The target is a bacterial BON domain-containing protein, of which the sequence studied here may represent a single domain. The site comprises a helix rich in arginine and lysine, a neighbouring strand and two loops, and the binder is a nanobody.

Target sequence: MAADVEVRRMVLREIGKRHIDTSRLDVQVFHGVVYLRGTVSGMRGHDVDLKAEMEIIRRVLRQRPGVRDVVIDLIFR

Starting nanobody sequence: QLQLVESGGGLVQPGGSLRLSCEASGFTVRDSDMFWYRQAPGKQRELVAFIDDIGEINYADSVKGRFTISRDNAKNTVYLQMNSLRPEDTAIYYCVTWYETGPGAVKYWGKGTPVTVSS

Residues are numbered sequentially along each chain, without an antibody numbering scheme. All structures, and every gain, loss or lack of change described, are computed rather than measured. Each round modifies the parent sequence, meaning the best design up to that point.

Round 1 changes phenylalanine 35 to leucine in CDR1, and the variant is a poorer predicted binder. In the parent, the ring lies against target Gly16, while the variant cannot be placed reliably on the target. Glycine leaves a flat patch on a helix, which an aromatic ring probably covers better than a smaller, branched side chain.

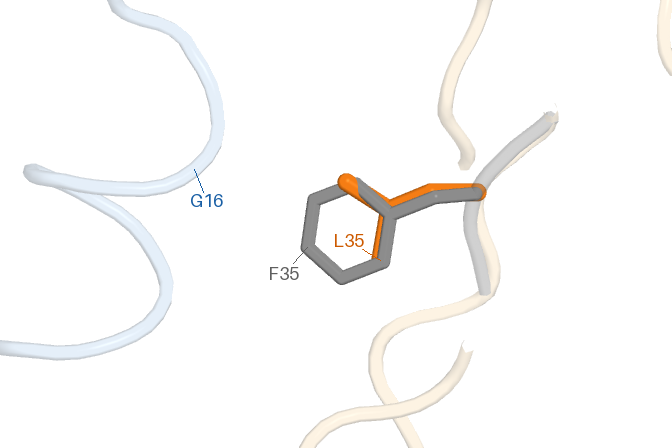
Phenylalanine 35 to leucine near target Gly16, overlaid on the parent pose, with the old side chain gray, the new one orange and the target blue. In every panel, a dashed line is a polar contact in that particular model; the description keeps to bonds found in a majority of the models.

Round 2, alanine 105 to arginine in CDR3, also gives a poorer predicted binder. The alanine rests on target Leu12 and forms a main-chain hydrogen bond with target Val27. No dependable complex emerges with arginine, whose positive charge may be unwelcome so near target Arg8 and Arg9.

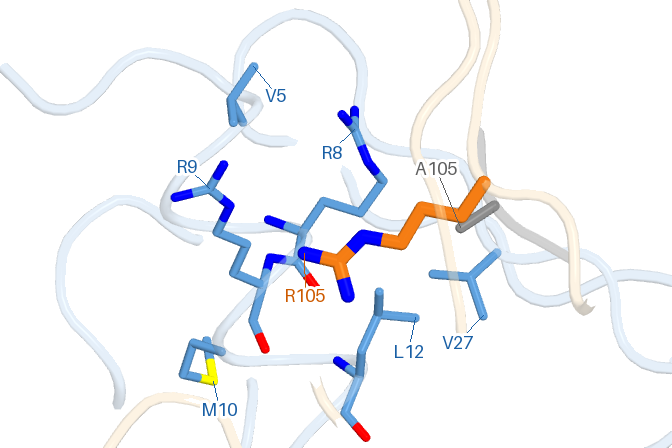
Alanine 105 to arginine, overlaid on the parent pose, near target Arg8, Arg9, Leu12 and Val27.

Changing lysine 107 to histidine in round 3 yields a poorer predicted binder. This CDR3 lysine lies along target Thr22 and Ser23 and hydrogen bonds to the threonine. The variant's placement is uncertain, but a shorter, stiffer side chain may fit this loop less readily.

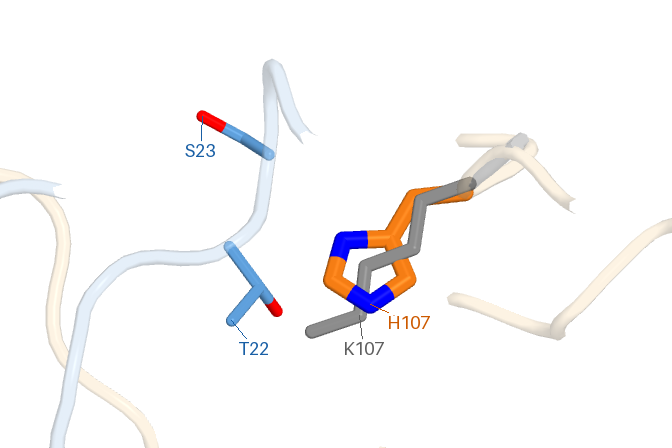
Lysine 107 to histidine, overlaid on the parent pose, beside target Thr22 and Ser23.

In round 4, asparagine 58 to aspartate in CDR2 makes a poorer predicted binder. The asparagine only grazes target Lys17, and the variant has no reliable binding geometry. An acid might be expected to suit a nearby lysine, so the contacts do not explain the loss. The starting design remains the parent sequence.

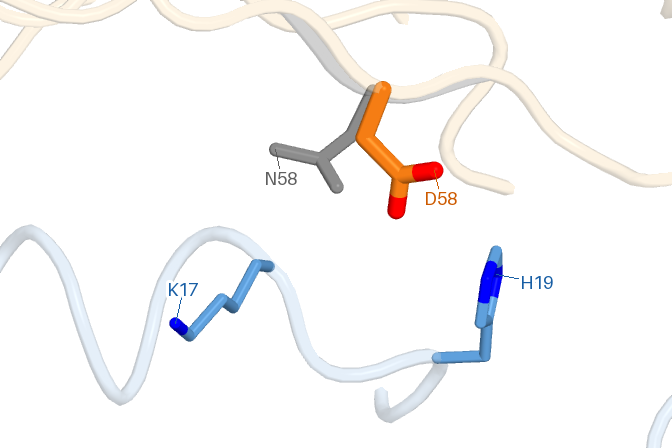
Asparagine 58 to aspartate, overlaid on the parent pose, with target Lys17 and His19.

Round 5 changes aspartate 52 to serine in CDR2, and the result is a better predicted binder. Both residues sit against target Arg13, but the aspartate makes no salt bridge with it. Elsewhere, binder Trp98 gains a hydrogen bond to the backbone of target Leu12. Serine plausibly keeps the contact while avoiding the cost of partly burying an unpaired carboxylate. Ser52 is carried forward.

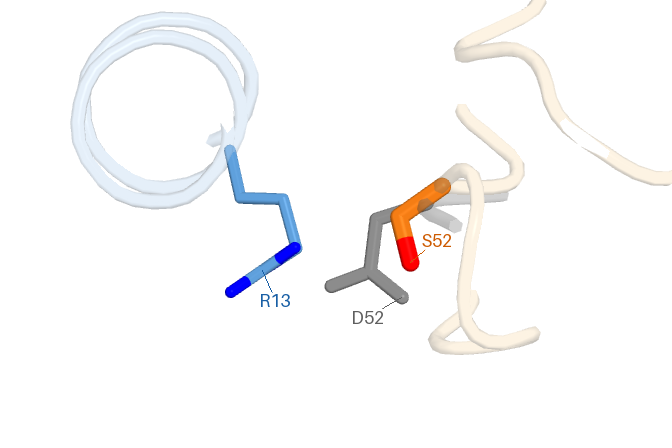
Aspartate 52 to serine beside target Arg13.

With tryptophan 98 to methionine in round 6, the nanobody is a far poorer predicted binder. This CDR3 tryptophan contacts target Leu12, Ile15 and Val27, spanning the hydrophobic surface between helix and strand, and donates the hydrogen bond just described. Methionine offers neither a broad ring nor a side-chain donor, which may be why no convincing complex is obtained.

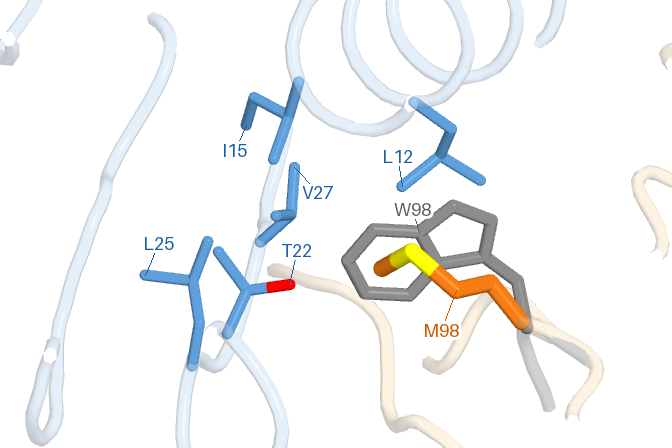
Tryptophan 98 to methionine, overlaid on the parent pose, among target Leu12, Ile15 and Val27.

Round 7, aspartate 53 to lysine in CDR2, produces a much poorer predicted binder. The aspartate lies against target Arg13 and forms a salt bridge with it. The variant cannot be positioned with confidence, and the likely cause is that charge reversal turns an attraction into a repulsion.

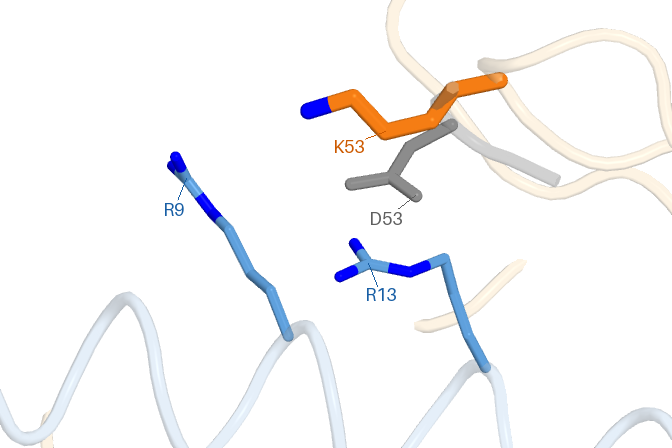
Aspartate 53 to lysine with target Arg9 and Arg13.

The round 8 substitution, glutamate 56 to tyrosine in CDR2, gives a far poorer predicted binder. The glutamate makes only marginal contact with target Arg13, and the variant has no trustworthy pose. So light a contact does not account for so large an effect, although losing a negative charge near the basic helix may contribute.

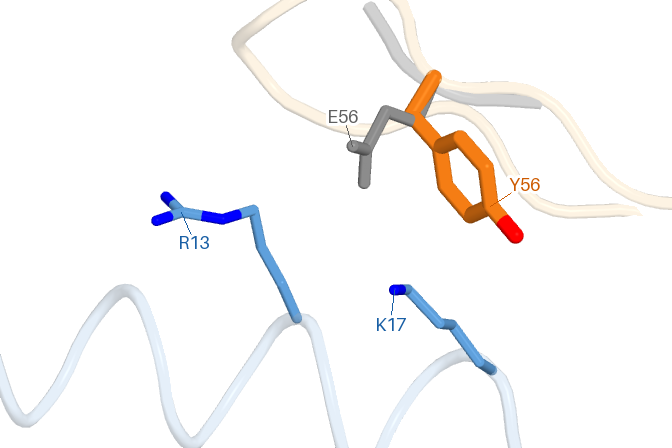
Glutamate 56 to tyrosine, overlaid on the parent pose, near target Arg13 and Lys17.

Round 9 changes alanine 105 to tyrosine, and this too is a much poorer predicted binder. The position keeps its contacts with target Leu12 and Val27, adding packing against Arg8 and a hydrogen bond from its backbone to Asp26. In the binder's framework, however, Tyr37 and Leu47 lose contact with target Met43, and Arg45 loses a main-chain hydrogen bond with target Arg44. The bulky ring may shift the whole nanobody, so that local gains come at the expense of distant contacts.

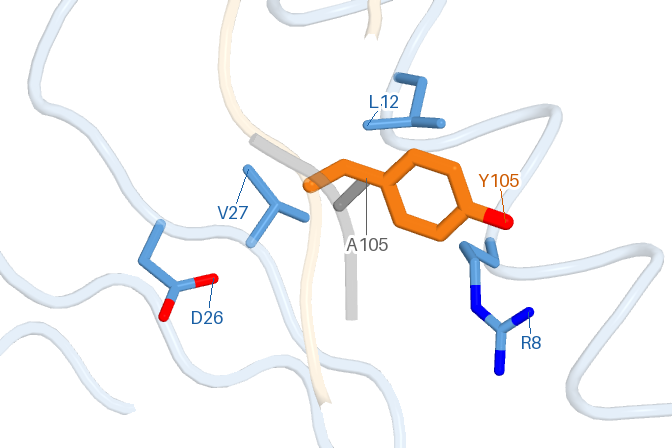
Alanine 105 to tyrosine with target Arg8, Leu12, Asp26 and Val27.

In round 10, tryptophan 98 to valine leaves a far poorer predicted binder, with no well-defined complex. Valine is hydrophobic, but it is probably too short to span target Leu12, Ile15 and Val27, and it cannot replace the indole hydrogen bond.

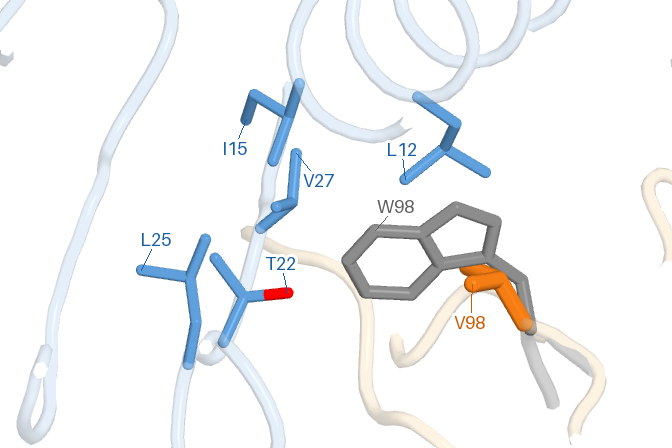
Tryptophan 98 to valine, overlaid on the parent pose, among target Leu12, Ile15 and Val27.

Round 11 changes aspartate 33 to glutamine in CDR1 and yields a better predicted binder. Whereas aspartate scarcely reaches target Leu12 and Arg13, glutamine lies against both and hydrogen bonds to the backbone of Arg9 and Arg13. Its extra length and its amide, which can donate hydrogen bonds as a carboxylate cannot, probably explain the gain. Binder Asp53 loses its packing against Arg13 but keeps the salt bridge. Gln33 joins Ser52 in the parent sequence.

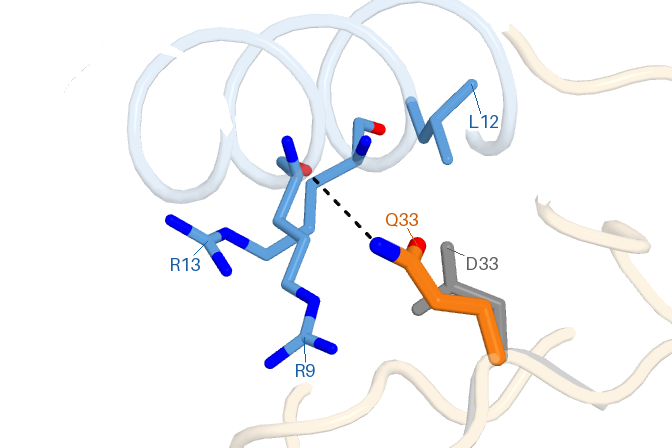
Aspartate 33 to glutamine with target Arg9, Leu12 and Arg13.

Round 12 combines tryptophan 98 to glycine with glycine 104 to tryptophan, and the variant is a far poorer predicted binder. The ring covering the hydrophobic patch is removed, and another is placed where CDR3 only brushes target Arg8, Val27 and Gln28. No reliable pose results. Loss of Trp98 could be sufficient, given rounds 6 and 10, but the two effects cannot be separated.

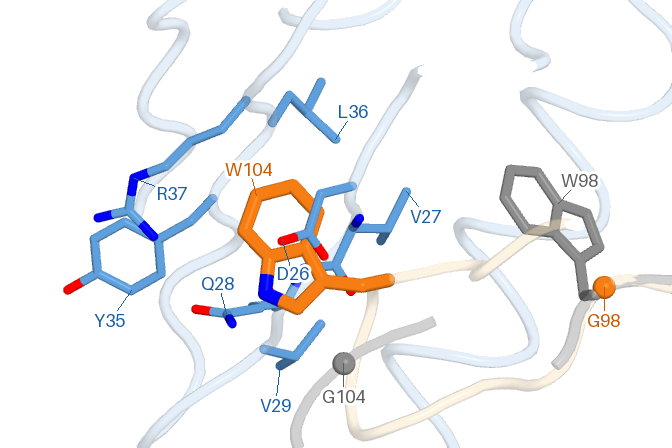
Glycine 104 to tryptophan and tryptophan 98 to glycine, overlaid on the parent pose, with target residues including Asp26, Val27, Gln28 and Val29.

Pairing aspartate 53 to tyrosine with alanine 105 to leucine in round 13 gives a much poorer predicted binder. The first substitution removes the charge that pairs with target Arg13, and the second adds bulk beside target Leu12 and Val27. The variant's geometry is uncertain, and either change could be responsible, since both positions respond badly to other single substitutions.

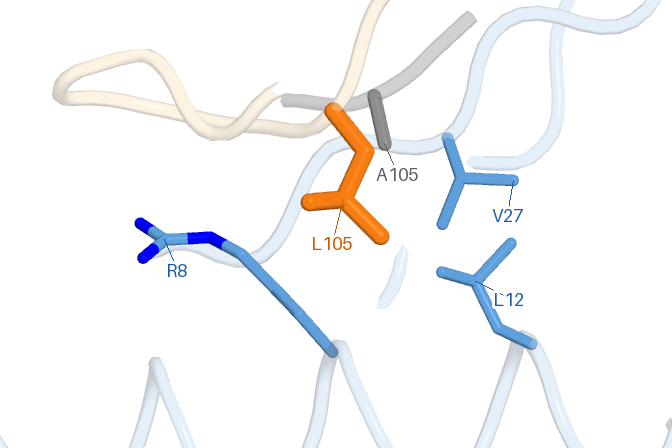
Alanine 105 to leucine with target Arg8, Leu12 and Val27.

In round 14, valine 106 to arginine in CDR3 makes a better predicted binder. Valine simply rests against target Asp26, whereas arginine keeps that contact and adds a salt bridge. Binder Glu100 also gains packing against target Arg8 and Leu12. The benefit probably comes from matching an acidic spot in an otherwise largely basic site. Arg106 is retained.

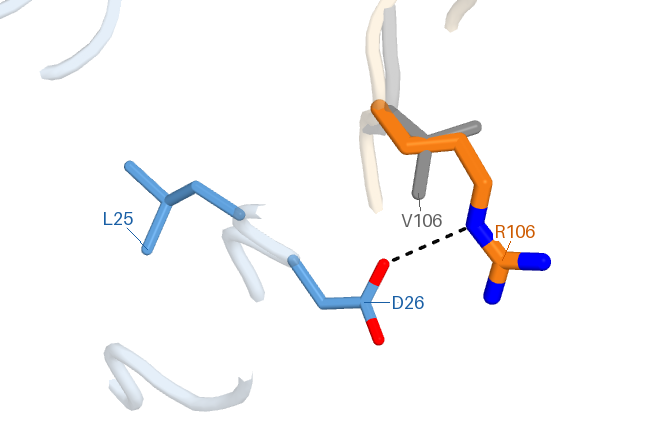
Valine 106 to arginine beside target Leu25 and Asp26.

Round 15 introduces glycine 104 to serine together with lysine 107 to glutamine, and the result is a better predicted binder. Serine, like glycine, only skims the target. Glutamine preserves the hydrogen bond to target Thr22 and adds one to the backbone of Ser23, although packing against Thr22 is lost, as is that of binder Glu100 against target Arg8. The new hydrogen bond is a plausible contributor, but neither substitution is tested alone. Both enter the parent sequence.

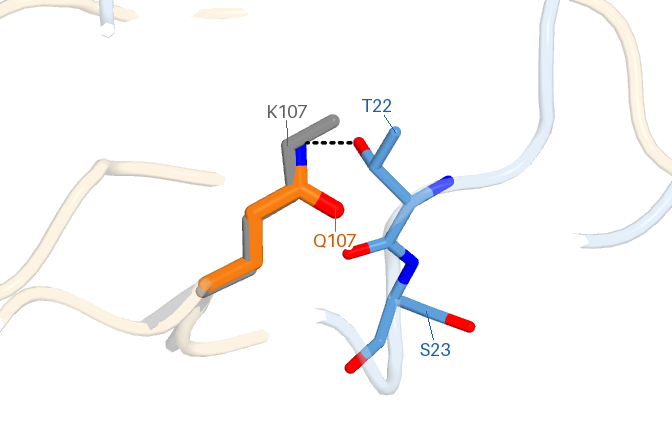
Lysine 107 to glutamine beside target Thr22 and Ser23.

Round 16 changes serine 104 to histidine and glutamine 107 to asparagine, giving a comparable predicted binder. Histidine contacts target Asp26 and Gln28 and hydrogen bonds to the former, while the shorter asparagine keeps the bond to Thr22 but not that to the Ser23 backbone. Elsewhere, binder Asn58 gains a hydrogen bond to the backbone of target Lys17, and binder Pro103 loses one to target Arg8. These gains and losses may offset each other, and the parent sequence is unchanged.

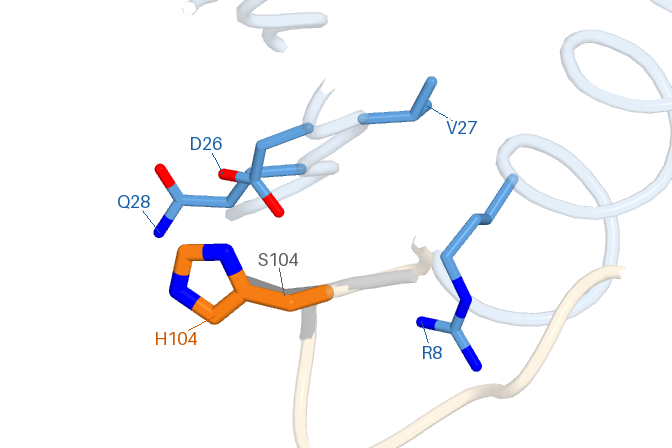
Serine 104 to histidine with target Arg8, Asp26, Val27 and Gln28.

The best design of the series is that of round 15, which carries Gln33, Ser52, Ser104, Arg106 and Gln107. It is a far better predicted binder than the starting nanobody, and its interface is modelled with confidence.

Final nanobody sequence: QLQLVESGGGLVQPGGSLRLSCEASGFTVRDSQMFWYRQAPGKQRELVAFISDIGEINYADSVKGRFTISRDNAKNTVYLQMNSLRPEDTAIYYCVTWYETGPSARQYWGKGTPVTVSS

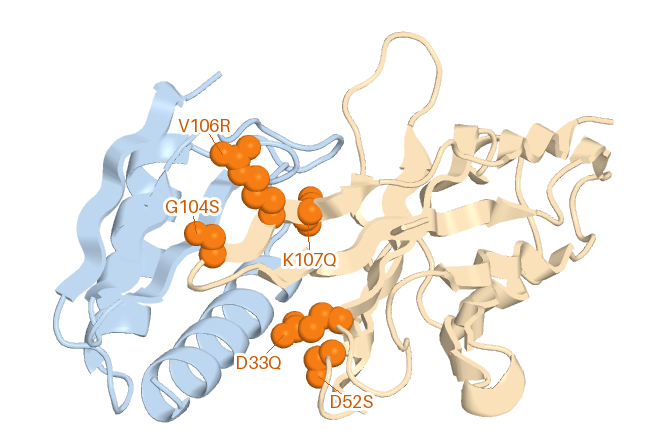
The final complex, with the target pale blue, the nanobody pale orange and the side chains that differ from the start as orange spheres.

Taken together, the predictions favor a binder with an aromatic centre and polar groups matched individually to the surrounding surface. Binder Trp98 covers target Leu12, Ile15 and Val27, while Phe35 and Phe50 cover the helix at target Gly16. Acidic side chains meet the helix's positive charges, with binder Asp53 pairing with Arg13, Glu56 with Lys17, and Glu100 with Arg8 and Arg9. Negative charge is not favored everywhere, however, since neutral polar residues are preferred to aspartate at binder positions 33, 52 and 58.

Along the strand, the predictions favor main-chain pairing of binder Pro103 and Ala105 with target Val29 and Val27, a small side chain at position 105, and arginine at 106 opposite target Asp26. Glutamine at 107, in company with serine at 104, suits the target loop at Thr22 and Ser23. The framework completes the interface, with binder Tyr37 and Leu47 against target Met43 and binder Arg45 paired with target Asp21. The changes to avoid, on these predictions, are shrinking the aromatic residues at 35 and 98, removing the acids at 53 and 56, placing histidine at 107, and enlarging residue 105, even where the larger side chain makes additional contacts of its own.